Engineer: The target is microcystin degradation protein MlrC from Alphaproteobacteria.

Target sequence: MNVRLWYPHLDVYDTVRRMLALIVAWSERDMTPERLYVSDFYLASPALLHKTRMDSETRKDFQALSVMRPEKGFLSYPSSQMLFAKMEPVQKEALRTIVGKGFVAIEPLRQGRIEGGDKLPEIADTVFVTQAERRVVEFLVESFARIGADAPGELRLSTGLRRPGT

Starting minibinder: MREELEGMTYEELYRLMKRLMRRLDREFLEENDGEGDEEVREPVAESRRRYEELMDTLDRDEIKKAVILFMIVFDLDPDAQ

The predicted pose of the binder on its target:
């Protein structure tokens, strides 16, 4: 199965939910759209973090989450990059929705930065994640966020994830 | 709207969220031919199964947040009818 050309409304909602959790938790570092999309991908599919290259300290933090490693047969199909590419339409629609509602500021976004918008504080108390997701969010915004913080190409090398022609 | 939700039990909020999700699934299928090619119906059904599984892990306060966020995302304000 290749990239889906359309997406159910519930996928948009669930993507908005995950992205808001990441944005609220990220408040002390510059976040880029690339970082948001990659982090959302792993929040939706944390088992794929087992395939990501990490330094020893970051891998120790990841192992503490006790995320199950998928069976080898299931990991061979499809690849992380194919799955990431399939998410592009729904992730772009979710970010568009977030911007349109004032939860992310449009001007910083035009310059490649994700910053909370004027309306984000009004809905911060409705942002939620499952119990399983909470520890993954914390990992993604702390330990994982150090990957590529000073060298943007490092994130792509560690994950193998790209969106050419963005 | 928030005040009405504060008075609902876990079961009432769970039923409300399922009803809202079914309503949007129905609207999506109507936009894509209501009798639906399996290519349309299966992804919608799979997305719904996944979200129902997620809902089964939520407590009352989390279900309430899910309903509120859902209404915000899809403009389900009584004044926006």
């Amino acid at each position: 199965m290749n990239v889906r050309l359309w997406y159910p409304h519930l996928d948009v909602y669930d993507t908005v939910r995950r992205m808001l959790a990441l944005i609220v938790a990220w408040s002390e570092r510059d976040m880029t759209p690339e970082r948001l999309y990659v982090s959302d991908f792993y929040l939706a599919s944390p088992a794929l973090l087992h395939k990501t290259r990490m330094d020893s300290e970051t891998r120790k933090d990841f192992q503490a989450l006790s995320v199950m490693r998928p069976e080898k047969g299931f990991l061979s199909y499809p690849s992380s990059q194919m799955l990431f590419a399939k998410m592009e339409p729904v992730q772009k629609e979710a970010l568009r929705t977030i911007v349109g509602k004032g939860f992310v500021a449009i001007e910083p976004l035009r310059q490649g930065r994700i910053e909370g918008g004027d309306k984000l504080p009004e809905i911060a108390d409705t942002v939620f994640v499952t119990q399983a997701e909470r520890r993954v969010v914390e990992f993604l915004v702390e330990s994982f966020a150090r990957i590529g913080a000073d060298a943007p190409g490092e994130l792509r090398l560690s994950t193998g994830l790209r969106r050419p022609g963005t | 709207m928030r005040e009405e939700l504060e008075g609902m039990t876990y079961e009432e909020l769970y039923r409300l969220m399922k009803r809202l999700m079914r309503r949007l699934d129905r609207e999506f299928l109507e936009e894509n031919d209501g009798e639906g090619d399996e290519e349309v119906r299966e992804p919608v059904a799979e997305s719904r199964r996944r979200y129902e599984e997620l809902m089964d892990t939520l407590d009352r306060d989390e279900i309430k947040k899910a309903v509120i966020l859902f209404m915000i995302v899809f403009d389900l304000d009584p004044d926006a009818q």

Analyst: All structures and changes in binding here are computed predictions, not measurements.

Engineer: Arg50→Lys/Lys65→Phe in the binder: good idea or bad idea for binding?

Analyst: Bad idea; predicted binding drops. Arg50, in helix 3, forms a salt bridge with target Asp11 that the shorter lysine fails to keep. In helix 4, Phe65 lies against target Thr126 and Phe128 just as lysine did, so it seems to offer little in return. Binder Leu54 and Val73 also lose packing. The starting design remains the incumbent.

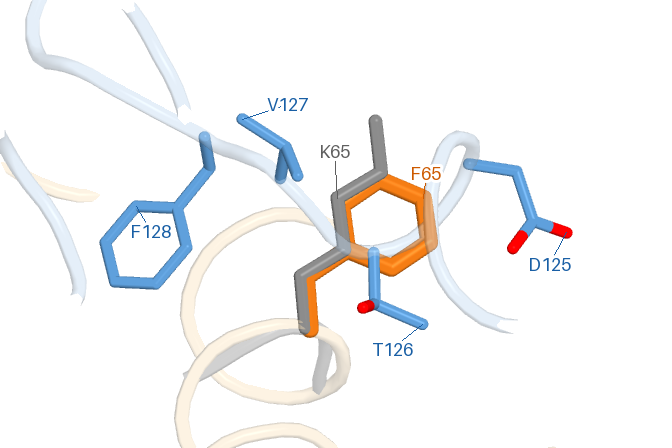
Lys65→Phe near target Thr126 and Phe128, with the old side chain gray, the new one orange and target residues blue. The close-ups each come from a single predicted structure, whose polar contacts are dashed; some don't hold up in repeat predictions, and the text doesn't count them.

Engineer: Does Glu39→Gln/Leu58→Gly make a better or a worse binder?

Analyst: A far worse one, as modelled. Position 39 in helix 3 only grazes target Trp6 either way. Leu58, in a loop, rests on target Phe128, and glycine removes that hydrophobic contact while probably loosening the loop. The binder shifts, and its Met17, Val40 and Pro43 lose their packing.

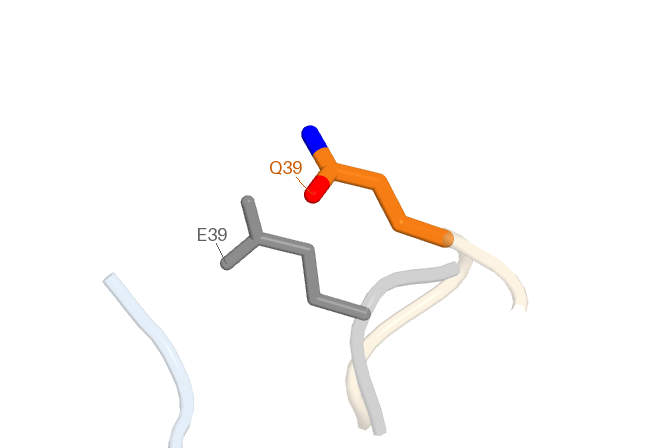
Glu39→Gln, with the old binder overlaid on the new pose.

Engineer: Give a verdict on Leu54→Ser/Phe70→Tyr: tighter, looser or the same?

Analyst: Much looser, by prediction. In the incumbent, Leu54 in helix 3 meets target Thr130, and Phe70 in helix 4 meets target Leu10 and Tyr13. The candidate has no reliable pose, so its contacts are unknown. Both mutations add a hydroxyl where a nonpolar side chain packed, which may be costly.

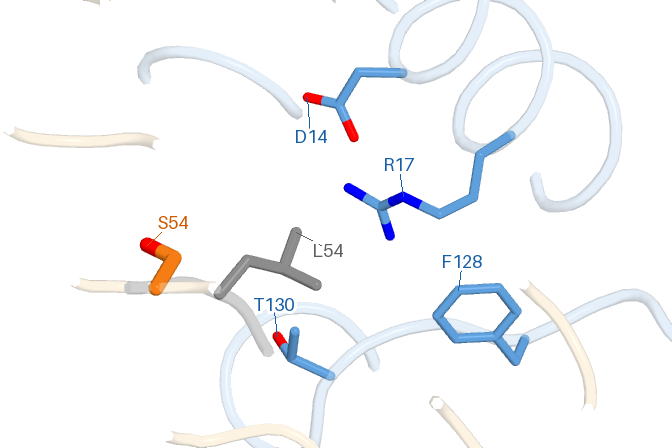
Leu54→Ser placed on the earlier pose, near target Phe128 and Thr130.

Engineer: Is Lys65→Met/Phe70→Trp a good idea?

Analyst: A bad one; computed binding falls sharply. Met65 still touches target Thr126 and Phe128, and Trp70 still touches target Leu10 and Tyr13. However, binder Met17 leaves target Tyr13, while binder Phe28 and Val40 leave target Trp6. The bulky tryptophan may wedge the surfaces apart, though its effect isn't isolated.

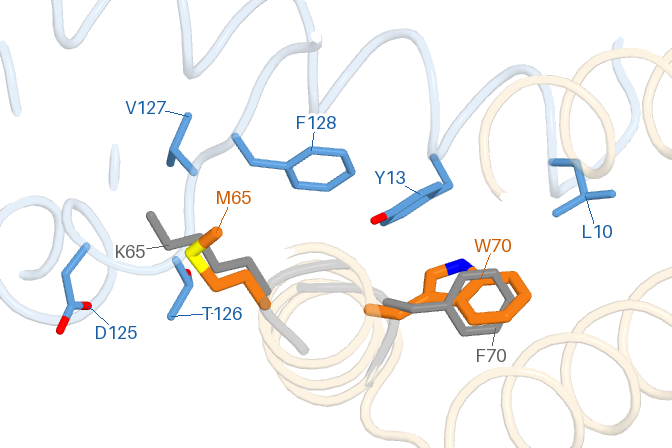
Lys65→Met/Phe70→Trp with target Leu10, Tyr13, Thr126 and Phe128.

Engineer: Better or worse with Leu16→Thr/Tyr51→Leu?

Analyst: A better binder is predicted, and this candidate becomes the incumbent. Tyr51, in helix 3, lay against target Asp14, whereas leucine reaches target Leu10 and Tyr13, more natural partners for a hydrophobic side chain. Position 16 in helix 2 has no lasting target contact before or after. That suggests Leu51 matters more, but the mutations come together.

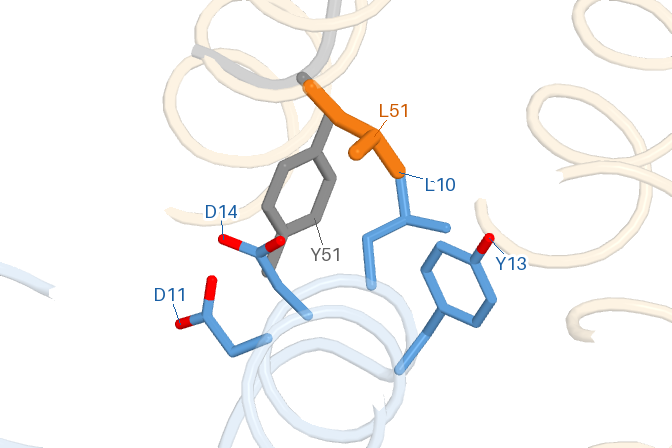
Tyr51→Leu among target Leu10, Asp11, Tyr13 and Asp14.

Engineer: On that background, Leu24→Val/Phe70→Leu: tighter, looser or the same?

Analyst: Tighter in the prediction, so both carry forward. In helix 2, Val24 keeps leucine's contact with target His9 and adds target Leu10. Leu70 gives up Leu10 but stays on target Tyr13. Elsewhere, binder Asp25 meets target Leu10, binder Glu31 hydrogen-bonds to target His9, and binder Leu51 adds target Asp14. The smaller side chains may let the helices settle closer.

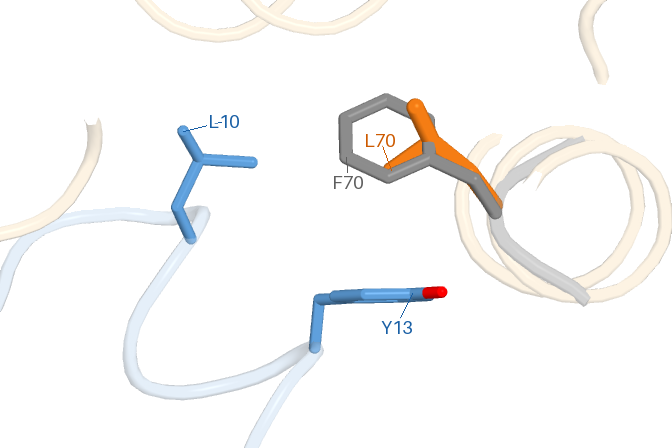
Phe70→Leu beside target Leu10 and Tyr13.

Engineer: Ile68→Ala/Leu70→Met: good idea or bad?

Analyst: Neither, really. Predicted binding holds steady, and the incumbent stays. Ile68 in helix 4 leans on target Thr126, which alanine hardly reaches. Met70 adds target Leu10 to its Tyr13 contact, while binder Leu51 loses target Asp14. The gains and losses may cancel.

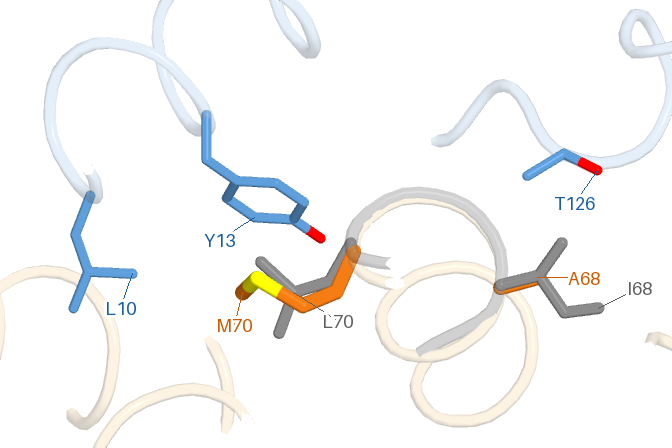
Ile68→Ala/Leu70→Met with target Leu10, Tyr13 and Thr126.

Engineer: Does Leu69→Trp/Val73→Gln improve the binder or worsen it?

Analyst: It is predicted to be far worse. Both sit in helix 4, Leu69 against target Tyr13 and Arg17, and Val73 against target Tyr13 and Val16. The candidate can't be placed with confidence. A large ring and a polar amide plausibly both fit this closely packed patch poorly.

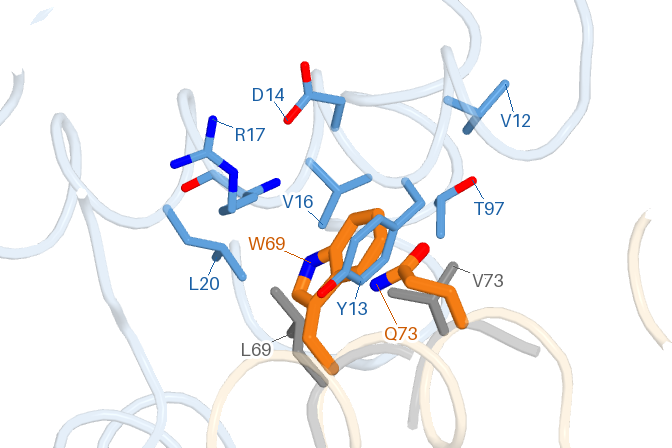
Leu69→Trp/Val73→Gln placed on the earlier pose, near target Tyr13, Val16 and Arg17.

Engineer: Your verdict on Glu39→Gln/Leu51→Met?

Analyst: About the same computed binding, so neither is kept. Gln39 only brushes target Arg4 and Trp6. Met51 holds target Tyr13 and Asp14 but loses Leu10. Binder Asp37 gains a salt bridge to target Arg4, and binder Ser47 a hydrogen bond to the backbone of target Asp11, without evident benefit. Tolerance of Gln39 here points to Leu58→Gly as the likelier cause of that earlier loss.

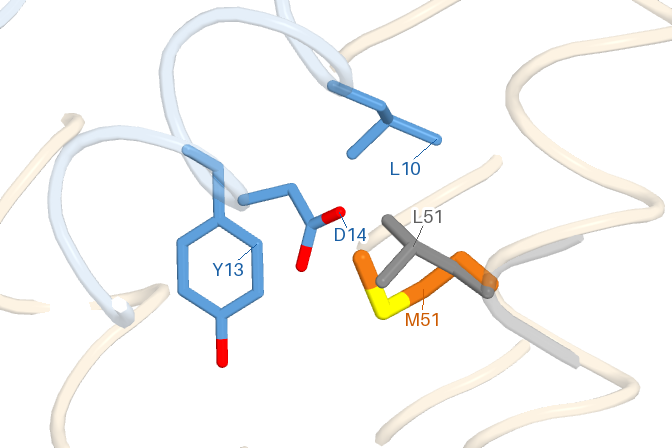
Leu51→Met beside target Leu10, Tyr13 and Asp14.

Engineer: Is Ser47→Trp/Leu58→Gln good or bad for binding?

Analyst: Bad; expected binding drops steeply, and no dependable pose emerges. In the incumbent, Ser47 of helix 3 fits against target Pro8 and hydrogen-bonds to target Asp11, where tryptophan probably lacks room. Gln58 also puts a polar group where leucine covered target Phe128. Either could be responsible.

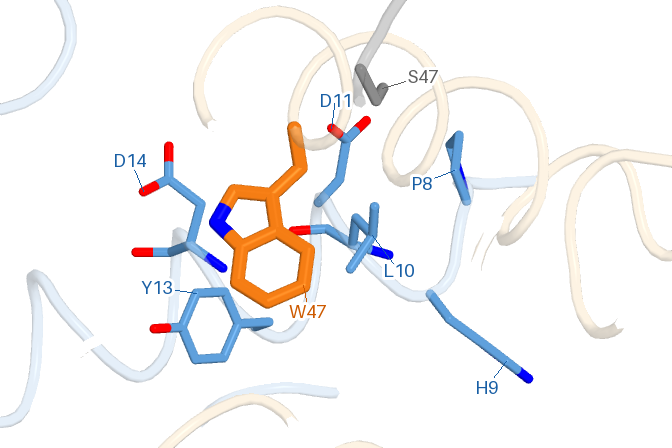
Ser47→Trp placed on the earlier pose, near target Pro8 and Asp11.

Engineer: Is the binder better or worse with Arg2→Glu/Phe28→Trp?

Analyst: Neither; it stays comparable in the prediction, and the incumbent stands. Arg2, in helix 1, only skims target Thr126, so glutamate has little contact to lose. Trp28, in helix 2, covers target Trp6 through His9 as phenylalanine did. It adds a hydrogen bond to the backbone of target Tyr7, but that brings no clear gain.

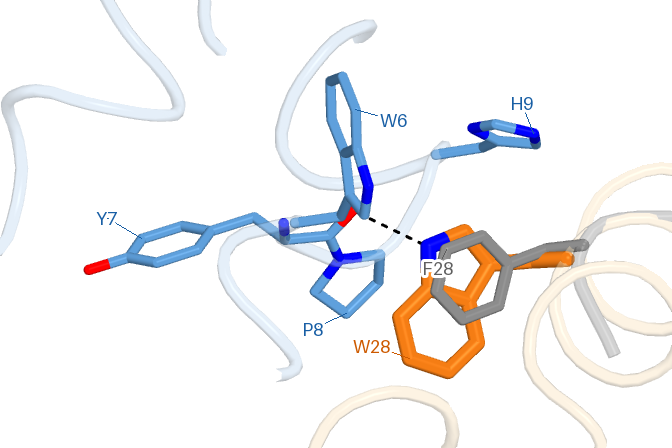
Phe28→Trp against target Trp6, Tyr7, Pro8 and His9.

Engineer: Val40→Leu/Leu51→Met: tighter, looser or unchanged?

Analyst: Essentially unchanged, as modelled, so neither carries forward. Val40 in helix 3 touches target Trp6, while Leu40 finds no steady partner. Met51 again loses target Leu10, and binder Ser47 again gains the backbone bond. Binder Phe28 slips off target Trp6, and binder Val73 off target Val16. The contacts don't explain why these losses cost so little.

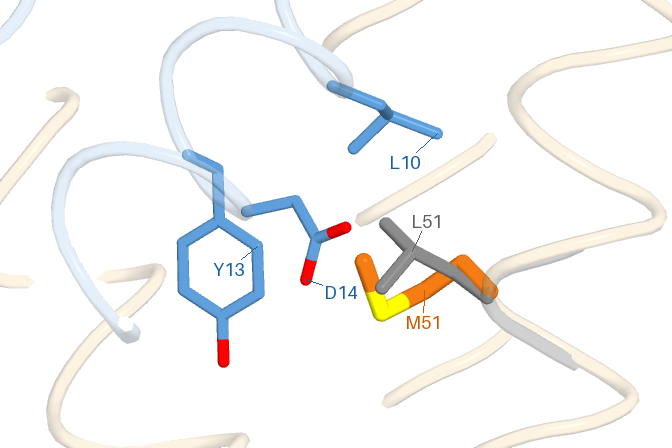
Leu51→Met with target Leu10, Tyr13 and Asp14.

Engineer: What about Arg2→Val/Leu69→Phe, good idea or bad?

Analyst: Bad idea; predicted affinity falls a long way. Val2 makes no steady contact, like the tolerated glutamate, so suspicion falls on Phe69. It keeps target Arg17 and adds Leu20, Thr126, Val127 and Phe128, but abandons Tyr13. Binder Asp25 and Val73 lose target Leu10 and Val16, respectively. The ring gains neighbours, apparently at the expense of the overall fit.

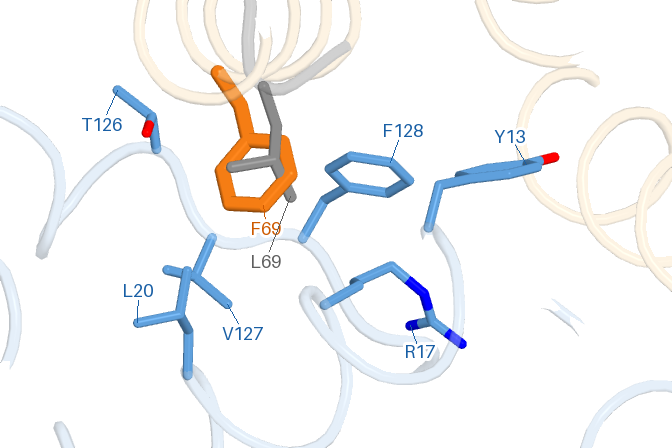
Leu69→Phe among target Tyr13, Arg17, Leu20 and Phe128.

Engineer: Does Val40→Tyr/Pro43→Tyr give a better or a worse binder?

Analyst: A worse one, by prediction. Both helix 3 residues lay against target Trp6, with Pro43 also on target Arg4. Tyr40 instead meets target Leu10, and Tyr43 meets target Tyr7, Pro8, Leu10 and Lys86. Binder Val44 loses target Pro8, and binder Arg50 its salt bridge to target Asp11, suggesting that the rings displace the helix.

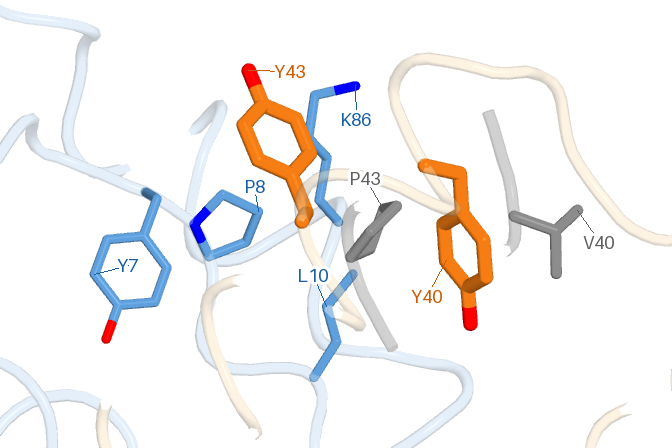
Val40→Tyr/Pro43→Tyr near target Tyr7, Pro8, Leu10 and Lys86, with the old binder overlaid on the new pose.

Engineer: Give a verdict on Leu54→Tyr/Ile68→His.

Analyst: Much looser, as computed. Tyr54 scarcely reaches target Phe128 and Thr130, whereas leucine sat against Thr130. His68 keeps target Thr126. The pose shifts: binder Met17, Met21 and Val24 lose their respective contacts with target Tyr13, Leu10 and His9. Met21 and Val24 find other packing, but binder Asp25 lands near target Asp11, where the like charges probably repel.

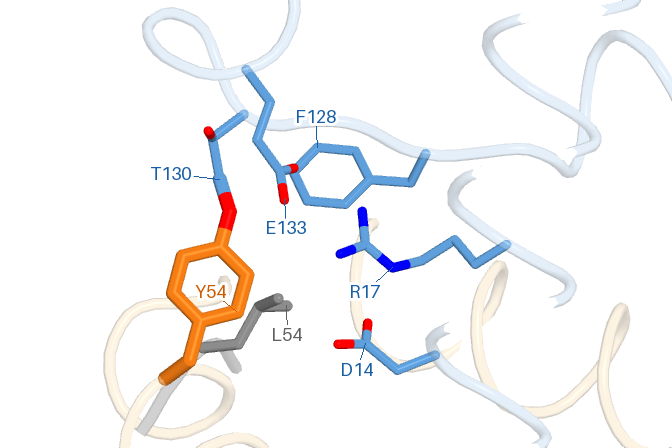
Leu54→Tyr near target Arg17, Phe128 and Thr130.

Engineer: Which design is best overall?

Analyst: The incumbent carrying Leu16→Thr/Leu24→Val/Tyr51→Leu/Phe70→Leu. It is predicted to bind far better than the start, with a confidently modelled interface.

Its sequence: MREELEGMTYEELYRTMKRLMRRVDREFLEENDGEGDEEVREPVAESRRRLEELMDTLDRDEIKKAVILLMIVFDLDPDAQ

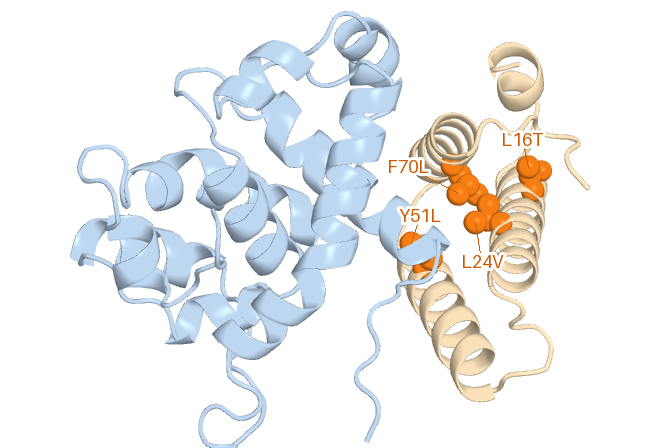
The whole final complex, with the target pale blue, the binder pale orange and the mutated side chains as orange spheres.

Engineer: What does this target want from a binder?

Analyst: The predictions favor compact hydrophobic side chains around target His9, Leu10 and Tyr13. Binder Val24, Leu51, Leu69, Leu70 and Val73 supply them, supported by Met17, Met21 and Phe74. Methionine appears acceptable at 51 and 70. Binder position 28 suits phenylalanine or tryptophan across target Trp6 through His9, while leucines at 54 and 58 cover target Thr130 and Phe128.

Among polar contacts, they favor keeping the binder's small Ser47 and its Arg50 directed at target Asp11. The best design also pairs binder Glu31 with target His9 and binder Asp75 with target Lys101, though neither position is varied.

They disfavor aromatic bulk at binder positions 47, 69 and 70, paired tyrosines at 40 and 43, and polar residues or glycine in place of the leucines at 54 and 58. Every candidate pairs two mutations, so these single-position preferences are inferences. Overall, side chains that preserve the fit of the helices fare better in the predictions than larger ones that merely touch more of the target.